Side-chain edits in a nanobody directed at an EthD family reductase

The target was an EthD family reductase from Pseudomonadota: MGKTYTKRLGILRRKDGLTHEQFVDHWMNRHAPLCMKLPGLRRYSVNLVDRGRFPHFDYDGFSELWFDSEADLTAALQSEEGRTLLADLPNFAKDVSPILSVETQMLWP

The starting binder was this nanobody, numbered sequentially along its chain: QLQLVESGGGLVQAGGSMRLSCAASRNIASYNMGWHRQAPGKQRELVAKIYLESTNYADSVKGRFTISRDNTKNTVYLQMNSLKVEDTAVYYCAALLDVGLPEYWGQGTQVTVSS

The two are predicted to dock like this:
């Protein structure tokens, strides 16, 4: 039986008025470092959608955050680090769809 | 703890306009903010919501209602135009920071639309 995590997906649309390059730069160099400070964060990835190859997908990318439990996720989001992270979203995102899931690792290195 | 206080409700004639305000006790820039309403004998329903640059409206109010916010005043507004008797309800302000966290609610303000 694989290890399970609570996973938060954040599915983002780029803020109007930003170029793709500005959006990626802010996400990678400003937002992601804030996310890496979250207490209890076990794993973290940022996924940029190739809109040219997938023009029917309305979103520009998504983040994946892993925690040991939903309680750990909610504590992280309520922390000073979490509030700072969420306060940065208006600087580069026009819309964010947050999703919780439970991940079961079926094949994992 | 986030506290929300609604104001601006009252009696208005059909076809009229009214603006509701929701004052928050702290900065709301990162919150998903919304207006809900509950008519007598009915379940509470979402009317409008605003999160970041995005707004969303119930079909019954599209084109007539506008949600907006002023983050410097920690206030969310609902501008209601072309009011109908069917819009009569208690209107509630709600705030949610993120999935899995508690939702905060105001105590509501009565809107009564007379024919």
């Amino acid at each position: 039986m694989g290890k399970t995590y609570t996973k938060r997906l954040g599915i983002l649309r780029r803020k109007d008025g930003l170029t793709h390059e500005q959006f990626v730069d802010h996400w990678m160099n400003r937002h992601a470092p804030l996310c890496m400070k979250l207490p209890g964060l076990r794993r973290y990835s940022v996924n940029l959608v190739d809109r040219g190859r997938f023009p029917h997908f309305d979103y520009d990318g998504f983040s994946e955050l892993w925690f040991d439990s939903e309680a750990d996720l909610t504590a992280a989001l309520q922390s000073e680090e979490g509030r700072t992270l969420l306060a940065d979203l208006p600087n580069f995102a026009k819309d964010v769809s947050p999703i919780l899931s439970v991940e079961t690792q079926m094949l994992w290195p | 703890q986030l506290q929300l206080v609604e104001s601006g409700g009252g009696l208005v004639q059909a076809g009229g306009s009214m603006r509701l305000s929701c004052a928050a006790s702290r900065n709301i820039a990162s919150y998903n903010m919304g207006w809900h309403r509950q008519a007598p004998g009915k379940q509470r329903e979402l009317v409008a919501k605003i999160y970041l640059e995005s707004t969303n409206y119930a079909d019954s109010v599209k084109g007539r209602f506008t949600i907006s916010r002023d983050n410097t005043k920690n206030t969310v507004y609902l501008q209601m135009n072309s009011l109908k008797v069917e819009d009569t309800a208690v209107y509630y302000c709600a705030a949610l920071l993120d999935v899995g966290l508690p939702e905060y609610w105001g105590q509501g303000t009565q809107v009564t639309v007379s024919s």

All structures and effects on binding described here were computed predictions, plausible perhaps, but never measured.

The first round combined Leu52→Met in the binder's CDR2 with Val99→Ile in CDR3. Leu52 lay against target Leu89, Pro90 and the stretch from Ala93 to Val96, and Val99 against target Pro98 and Leu100. In silico, the variant performed on a par with the parent sequence, the best design so far, and was not kept. Both new side chains met the same partners, as might be expected of conservative hydrophobic exchanges, although binder Ser54 lost its hydrogen bond to the target's Lys94 backbone.

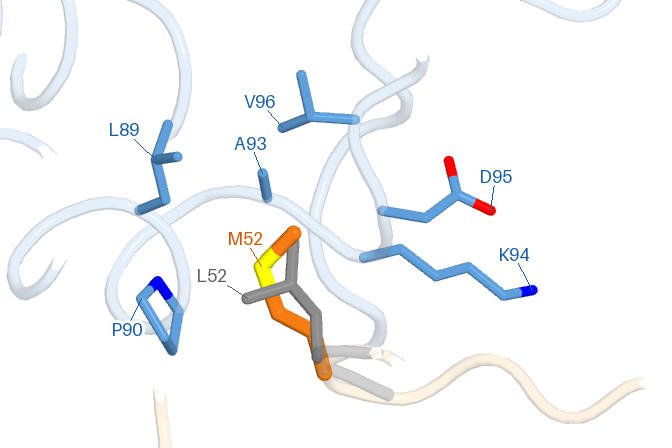
Leu52→Met, with the old side chain in gray, the new one in orange, and target Leu89, Pro90 and Ala93 to Val96 in blue. These views use one predicted model apiece and draw its polar contacts as dashes; the description keeps to bonds found in a majority of the models.

Round two made Asp98→Ile in CDR3, where the aspartate formed a salt bridge with target Arg8 and touched Leu77 and Leu86. The variant underperformed in silico and was discarded. It could not be placed reliably on the target, plausibly because isoleucine offered the arginine no countercharge.

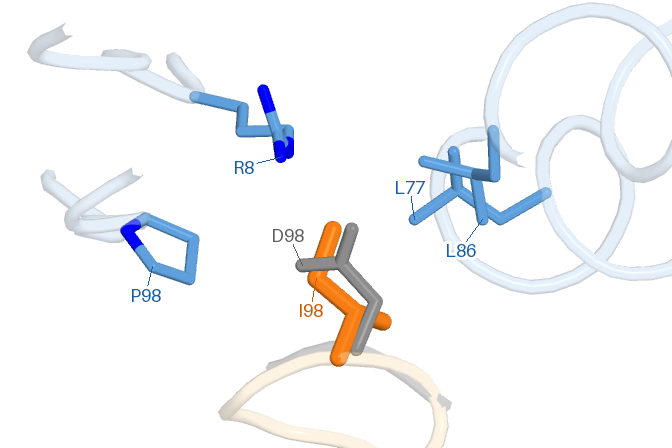
Asp98→Ile, overlaid on the parent's pose, with target Arg8, Leu77, Leu86 and Pro98.

In round three, CDR2 received Tyr51→Ser and Ser54→Ala. Tyr51 had rested on target Val96, while Ser54 hydrogen-bonded to the target's Lys94 backbone and touched Asp95. The pair outperformed the starting design in silico, giving a new parent sequence. Ser51 hydrogen-bonded to target Asp95 and the Val96 backbone, and Ala54 bonded main chain to main chain with target Lys94. Binder Glu53 gained a salt bridge to target Lys15, and CDR3 gained contacts with target Pro98 and Ile99 while losing one with Thr74. Better pairing with the target strand may have helped, but neither edit was tested alone.

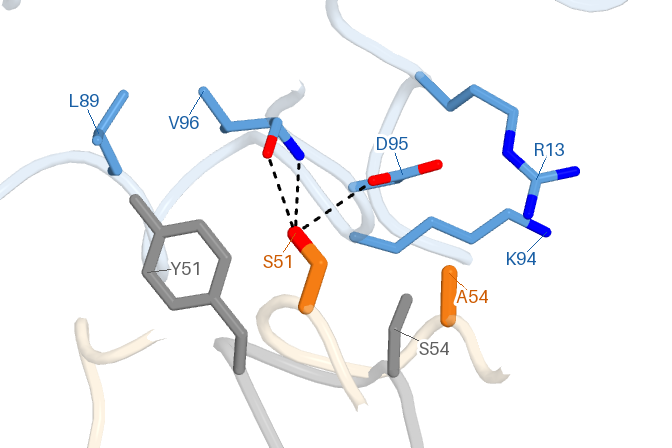
Tyr51→Ser and Ser54→Ala beside target Lys94, Asp95 and Val96.

Round four introduced Ala29→Arg in CDR1, where alanine only grazed target Pro90. This variant outperformed the parent sequence in silico and replaced it. The arginine lay along Pro90 and hydrogen-bonded to target Asn91, suggesting that its length and polar tip engaged a helical surface largely beyond alanine's reach.

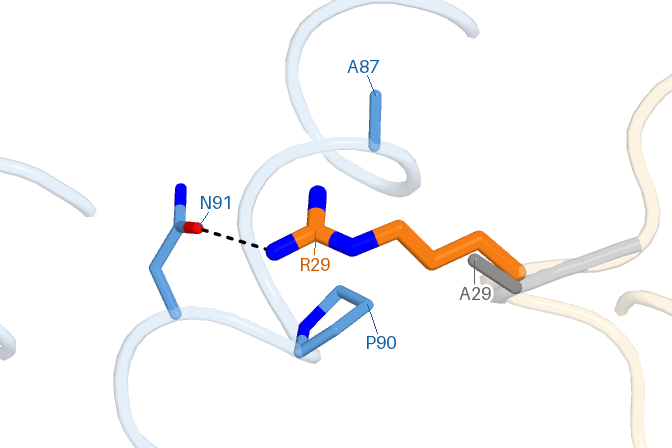
Ala29→Arg beside target Ala87, Pro90 and Asn91.

Round five paired Arg29→Val, at that contact with target Pro90 and Asn91, with Pro102→Gln, at a CDR3 position that brushed target Gln78. The result underperformed markedly in silico and was dropped. Neither new residue held a stable contact, and CDR2 lost packing against target Leu89, Asp95 and Val96. Removing the arginine was a likely cause, though releasing proline's constraint on CDR3 could have contributed.

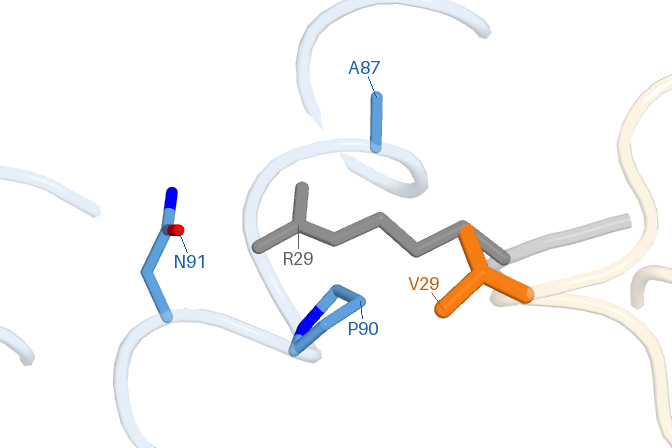
Arg29→Val with target Ala87, Pro90 and Asn91.

The sixth round tested Leu52→Asn and Ala54→Ser. Leu52 sat among target Leu89, Pro90, Ala93, Lys94 and Val96, and Ala54 touched Asp95 alongside its backbone bond to Lys94. In silico the variant underperformed by a wide margin, so the parent sequence stood. Asn52 hydrogen-bonded to the target's Ala93 backbone but no longer reached Leu89 or Val96, and Ser54 bonded to target Arg13 and Asp95. Binder Ser51 lost its hydrogen bond to Asp95, and binder Glu53 its salt bridge. The new polar contacts apparently did not repay these losses.

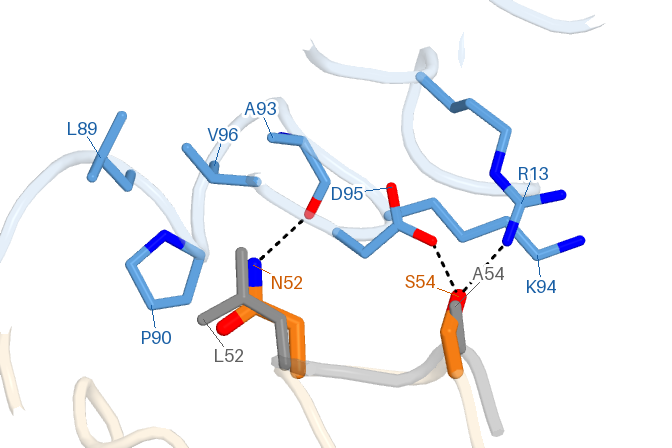
Leu52→Asn and Ala54→Ser with target Arg13, Leu89, Pro90 and Ala93 to Val96.

Round seven repeated Leu52→Asn and Ala54→Ser and added Asn32→Arg in CDR1, where asparagine had only marginal contact with target Val96 and Pro98. This combination underperformed severely in silico and was set aside. No dependable arrangement of the complex emerged, so there were no contacts to interpret, but the arginine evidently did not rescue the other two edits.

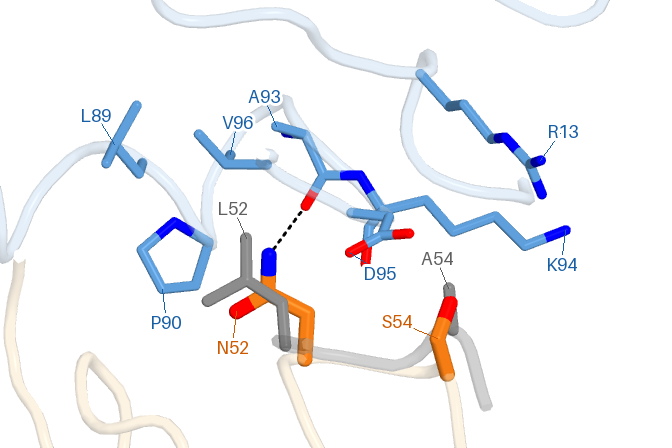
Leu52→Asn and Ala54→Ser, shown with target Arg13, Leu89, Lys94 and Asp95.

In round eight, Leu97→Trp enlarged a CDR3 residue that leaned on target Leu86. The edit underperformed heavily in silico and was not retained. Tryptophan still touched Leu86 and also reached target Arg83, but binder Ser30 lost its hydrogen bond to the Leu86 backbone. The bulky ring may have crowded the neighbouring CDR1 away from this helix.

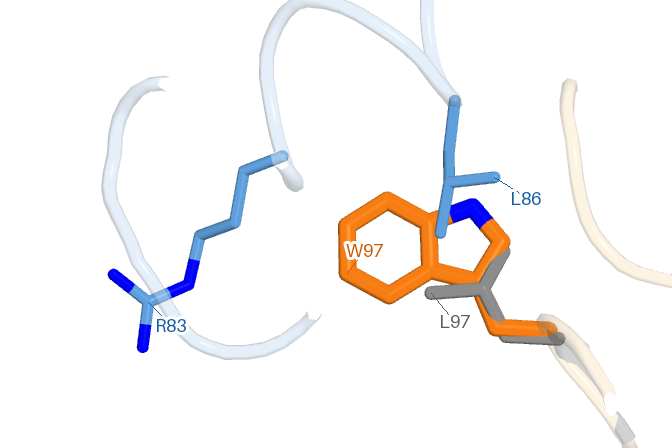
Leu97→Trp beside target Arg83 and Leu86.

Round nine applied Asn32→Arg and Ala54→Ser, at the binder positions near target Val96 and Pro98 and against target Lys94 and Asp95, respectively. Performance in silico was essentially unchanged, and the parent sequence stayed. Arg32 hydrogen-bonded to the Val96 backbone and covered Pro98, while Ser54 added a hydrogen bond to the Lys94 backbone. The cost of taking these polar groups out of water may have offset their new bonds. Because round seven differed only by Leu52→Asn, that edit appeared responsible for the collapse in that setting.

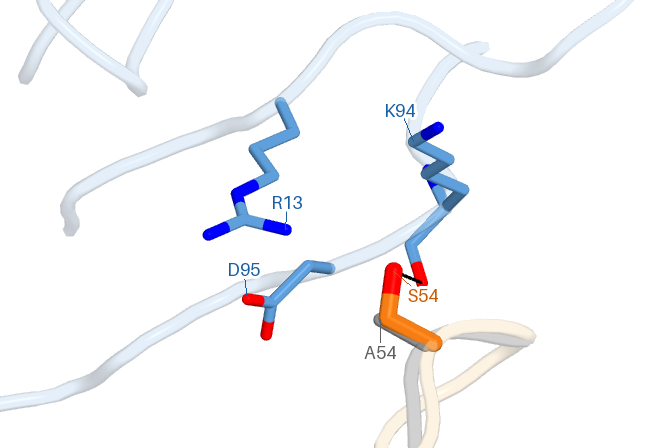
Ala54→Ser with target Arg13, Lys94 and Asp95.

Round ten brought together Arg29→Ile, Ser30→Pro and Leu101→Phe. Arg29 had engaged target Pro90 and Asn91, Ser30 the target's Leu86 backbone, and Leu101, in CDR3, target Leu77 and Gln78. The variant greatly underperformed in silico and went no further. Phe101 kept the leucine's partners and Ile29 still touched Pro90, but Pro30 merely skimmed Leu86. Neither new CDR1 side chain could donate a hydrogen bond, which probably explained part of the decline.

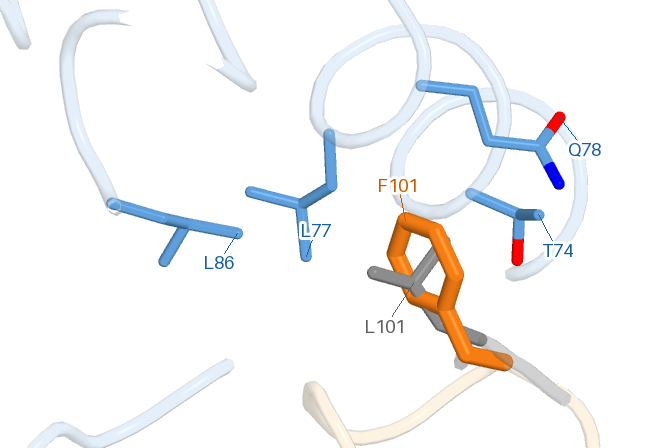
Leu101→Phe with target Thr74, Leu77, Gln78 and Leu86.

The eleventh round combined Asn32→Arg, Ser51→Tyr and Leu52→Asn. Asn32 scarcely reached target Val96 and Pro98, Ser51 hydrogen-bonded to target Asp95 and Val96, and Leu52 occupied the target patch around Leu89, Pro90 and Val96. Together the edits outperformed the parent sequence in silico, and all were carried forward. Arg32 bonded to the Val96 backbone and lay on Pro98, Tyr51 packed against Asp95 and Val96, and Asn52 hydrogen-bonded to the backbone of target Pro90 and Ala93. Binder Glu53 gained a bond to the target's Asp16 backbone, while binder Ser30 and Ala54 lost their hydrogen bonds.

Asn52 had fared badly between Ser51 and Ser54 but was accommodated between Tyr51 and Ala54. One reading is that the restored tyrosine covered target Val96 once leucine was gone, freeing binder position 52 for a polar role, although no variant isolated this effect.

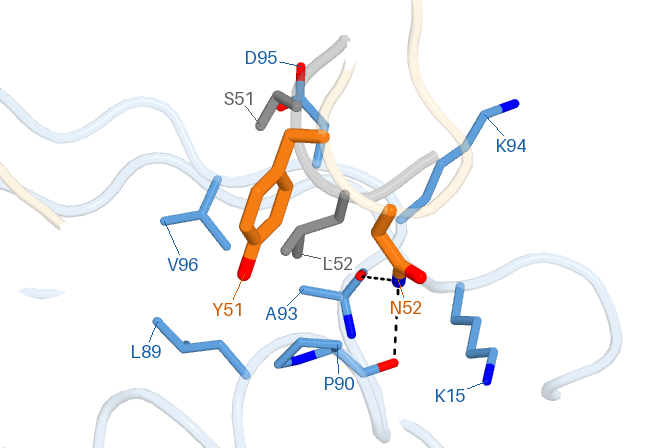
Leu52→Asn and Ser51→Tyr with target Pro90, Ala93, Asp95 and Val96.

Round twelve made Tyr51→Leu and Leu101→Val, shrinking the residues that met target Asp95 and Val96 and target Leu77 and Gln78, respectively. In silico the variant underperformed the new parent sequence by a large margin and was discarded. Its position on the target was uncertain, so a loss of packing in both loops at once remained only a conjecture.

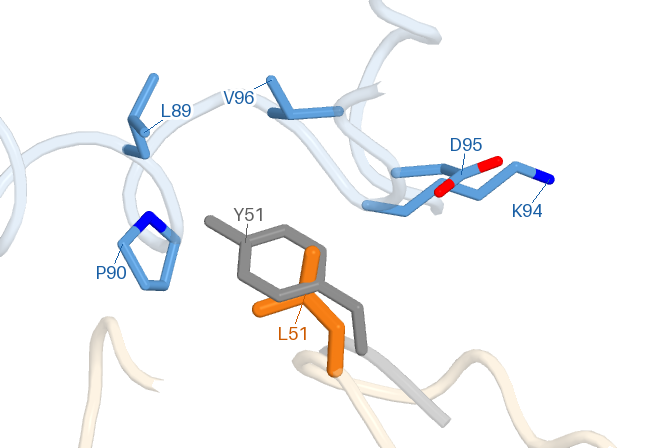
Tyr51→Leu with target Leu89, Pro90 and Lys94 to Val96.

Arg29→Lys, Ser30→Thr and Glu53→Gly followed in round thirteen. Arg29 contacted target Pro90 and Asn91, and Ser30 now only brushed target Leu86, Ala87 and Pro90. Glu53 touched target Asp16 and Lys94 and bonded to their backbones, despite the like charge of Asp16. The set underperformed sharply in silico and was rejected. Thr30 remained peripheral, and neither Lys29 nor Gly53 kept a persistent contact, although binder Arg32 and Asn52 gained some packing. Positive charge alone seemed insufficient at position 29, and glycine may have loosened CDR2.

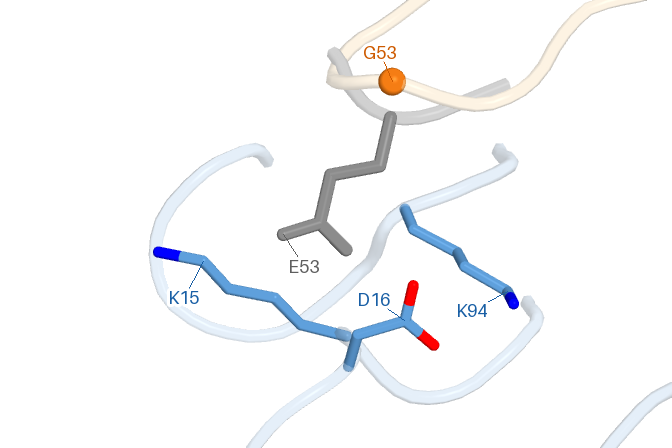
Glu53→Gly with target Lys15, Asp16 and Lys94.

Round fourteen tested Arg29→Gly, Gly100→Ser and Leu101→Ser. Besides the arginine's contacts with target Pro90 and Asn91, this involved a backbone hydrogen bond from Gly100 to target Thr74 and the packing of Leu101 on target Leu77 and Gln78. The variant strongly underperformed in silico, leaving the parent sequence in place. Ser100 bonded to Thr74 and touched target Glu70, but Gly29 hardly met Pro90 and Ser101 had no lasting partner. The loss of two large side chains probably outweighed anything Ser100 added.

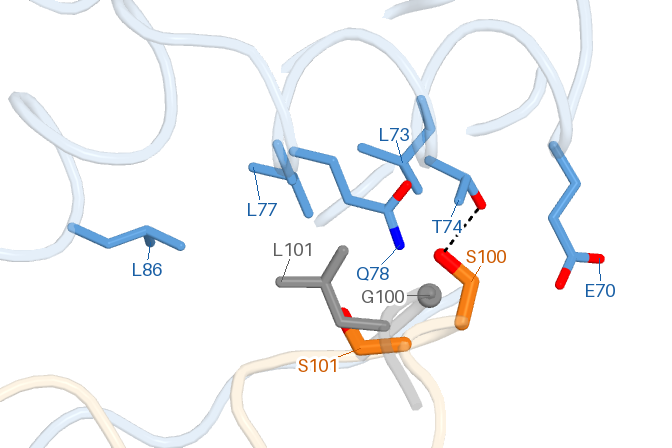
Gly100→Ser and Leu101→Ser with target Glu70, Thr74, Leu77 and Gln78.

In round fifteen, Asn52→Phe replaced the residue that hydrogen-bonded to the backbone of target Pro90 and Ala93. On its own, this edit underperformed markedly in silico and was dropped. The ring packed against target Leu89, Pro90 and Lys94 without those bonds. Binder Tyr51 lost target Asp95 and binder Glu53 lost Asp16, despite some added packing in the other loops. Since leucine and methionine had been tolerated here in an earlier background, the ring's bulk and the lost bonds were likelier causes than hydrophobicity itself.

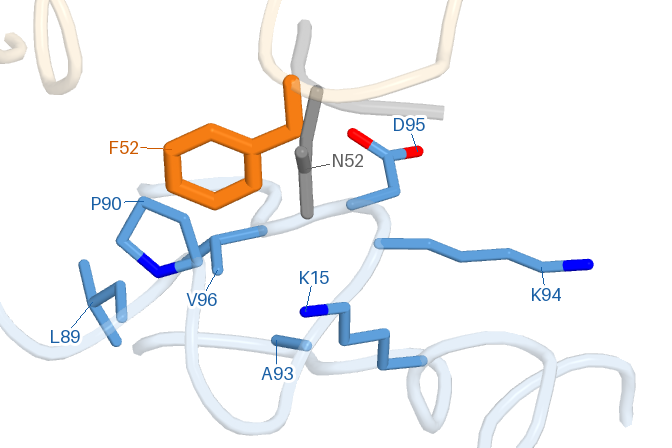
Asn52→Phe with target Leu89, Pro90, Ala93 and Lys94.

Round sixteen examined Leu101→Val alone, at the CDR3 contact with target Leu77 and Gln78. It underperformed in silico and was not adopted. Valine touched the same residues, so the contacts did not explain the result, though a shorter, β-branched side chain may have fitted less closely. The decline was smaller than in round twelve, suggesting that Tyr51→Leu had done additional harm there.

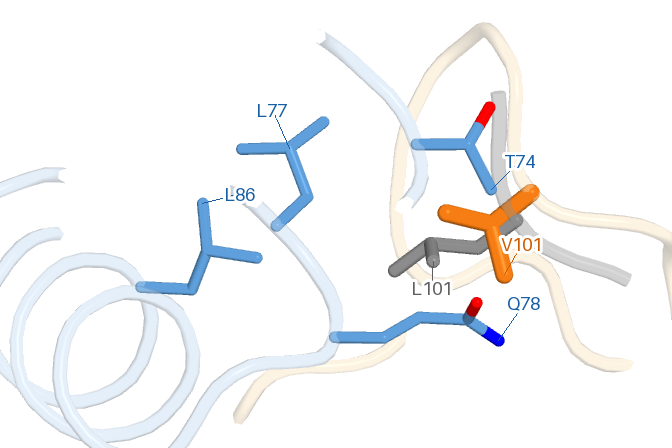
Leu101→Val with target Thr74, Leu77, Gln78 and Leu86.

The seventeenth round joined Arg29→Met to Asp98→Tyr. Arg29 had met target Pro90 and Asn91, while Asp98 paired with target Arg8 amid Leu77, Leu86 and Pro98. The variant underperformed severely in silico and was abandoned. As with isoleucine at position 98, no trustworthy complex was obtained, consistent with a need for the salt bridge, although the loss of Arg29 confounded the comparison.

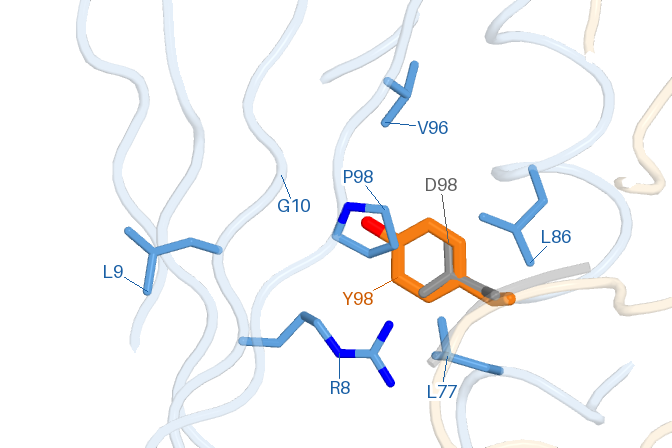
Asp98→Tyr with target Arg8, Leu77, Leu86 and Pro98.

Round eighteen comprised Arg29→Tyr, Asn52→Phe and Gly100→Thr. The original residues had hydrogen-bonded, in turn, to target Asn91, to the backbone of target Pro90 and Ala93, and to target Thr74. In silico these edits greatly underperformed, and none was kept. The binder found no well-defined placement. Phe52 had already been costly alone, so the part played by the other two edits could not be judged.

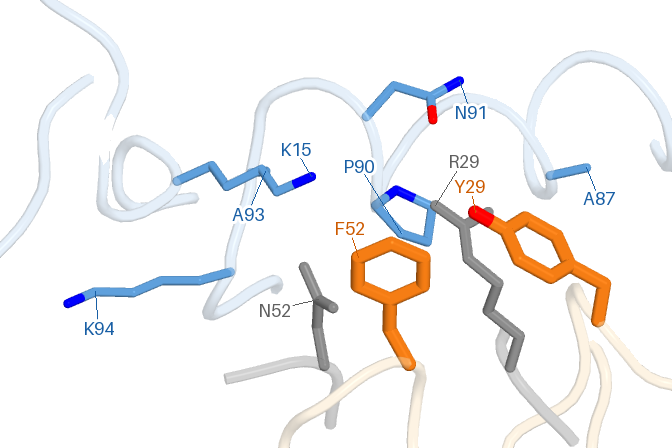
Asn52→Phe and Arg29→Tyr with target Pro90, Asn91, Ala93 and Lys94.

Round nineteen made Arg32→Leu and Tyr51→Ile. Arg32 had bonded to the target's Val96 backbone and rested on Pro98, and Tyr51 had covered target Asp95 and Val96. The pair underperformed heavily in silico and was discarded. Leu32 made no consistent contact, and Ile51 kept only Asp95. Binder Asn52 and Glu53 lost their bonds to target Pro90 and Asp16, although binder Ser30 regained its bond to Leu86. Withdrawing both residues from Val96 may have unsettled CDR2 as a whole.

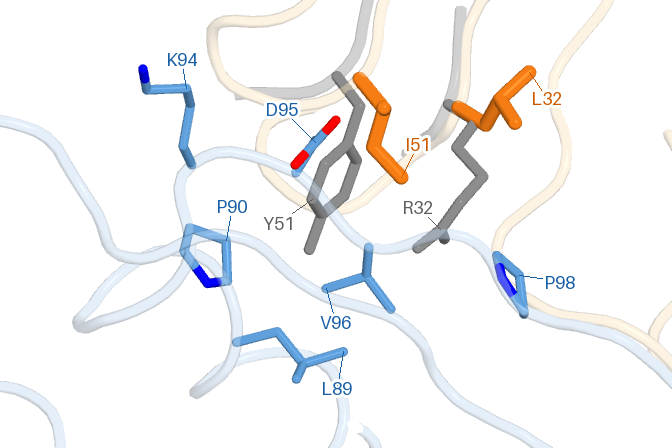
Tyr51→Ile and Arg32→Leu with target Asp95, Val96 and Pro98.

The best design overall came from round eleven and far outperformed the starting nanobody in silico. It carried Ala29→Arg, Asn32→Arg, Leu52→Asn and Ser54→Ala, and its interface was predicted with confidence. Its sequence was: QLQLVESGGGLVQAGGSMRLSCAASRNIRSYRMGWHRQAPGKQRELVAKIYNEATNYADSVKGRFTISRDNTKNTVYLQMNSLKVEDTAVYYCAALLDVGLPEYWGQGTQVTVSS

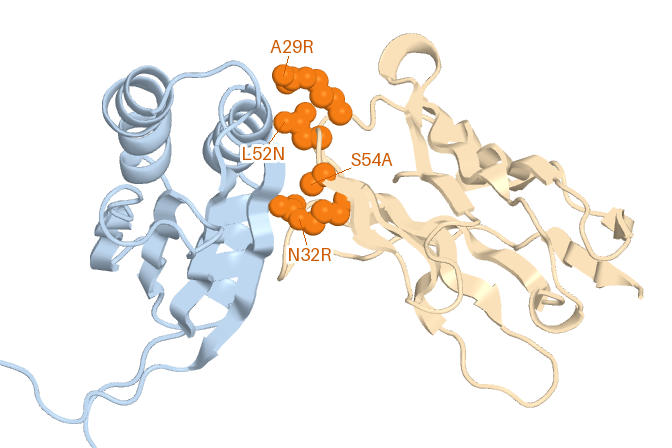
The whole final complex, with the target in pale blue, the binder in pale orange and the side chains that differ from the start as orange spheres.

For this target, the predictions favored a binder that combined hydrogen bonds to exposed target backbone with closely sized hydrophobic contacts. In CDR1, arginine at position 29, reaching target Pro90 and Asn91, was the only gain traced to a single edit. Arg32 engaged target Val96 and Pro98, but its separate benefit was not established. In CDR2, the preferred arrangement placed Tyr51 over target Asp95 and Val96, Asn52 against the target backbone at Pro90 and Ala93, Glu53 beside target Asp16 and Lys94, and a small residue at position 54. These choices appeared interdependent, since leucine was preferred to asparagine at position 52 when serine flanked it at 51 and 54.

In CDR3, the predictions favored keeping Asp98 opposite target Arg8, Gly100 beside target Thr74, and aliphatic side chains around them: Leu97 on target Leu86, Val99 on target Pro98 to Leu100, and Leu101 on target Leu77 and Gln78. They disfavored aromatic rings at binder positions 52 and 97, uncharged replacements for Asp98, shorter side chains at 101, and every tested combination that removed Arg29 or made position 51 aliphatic.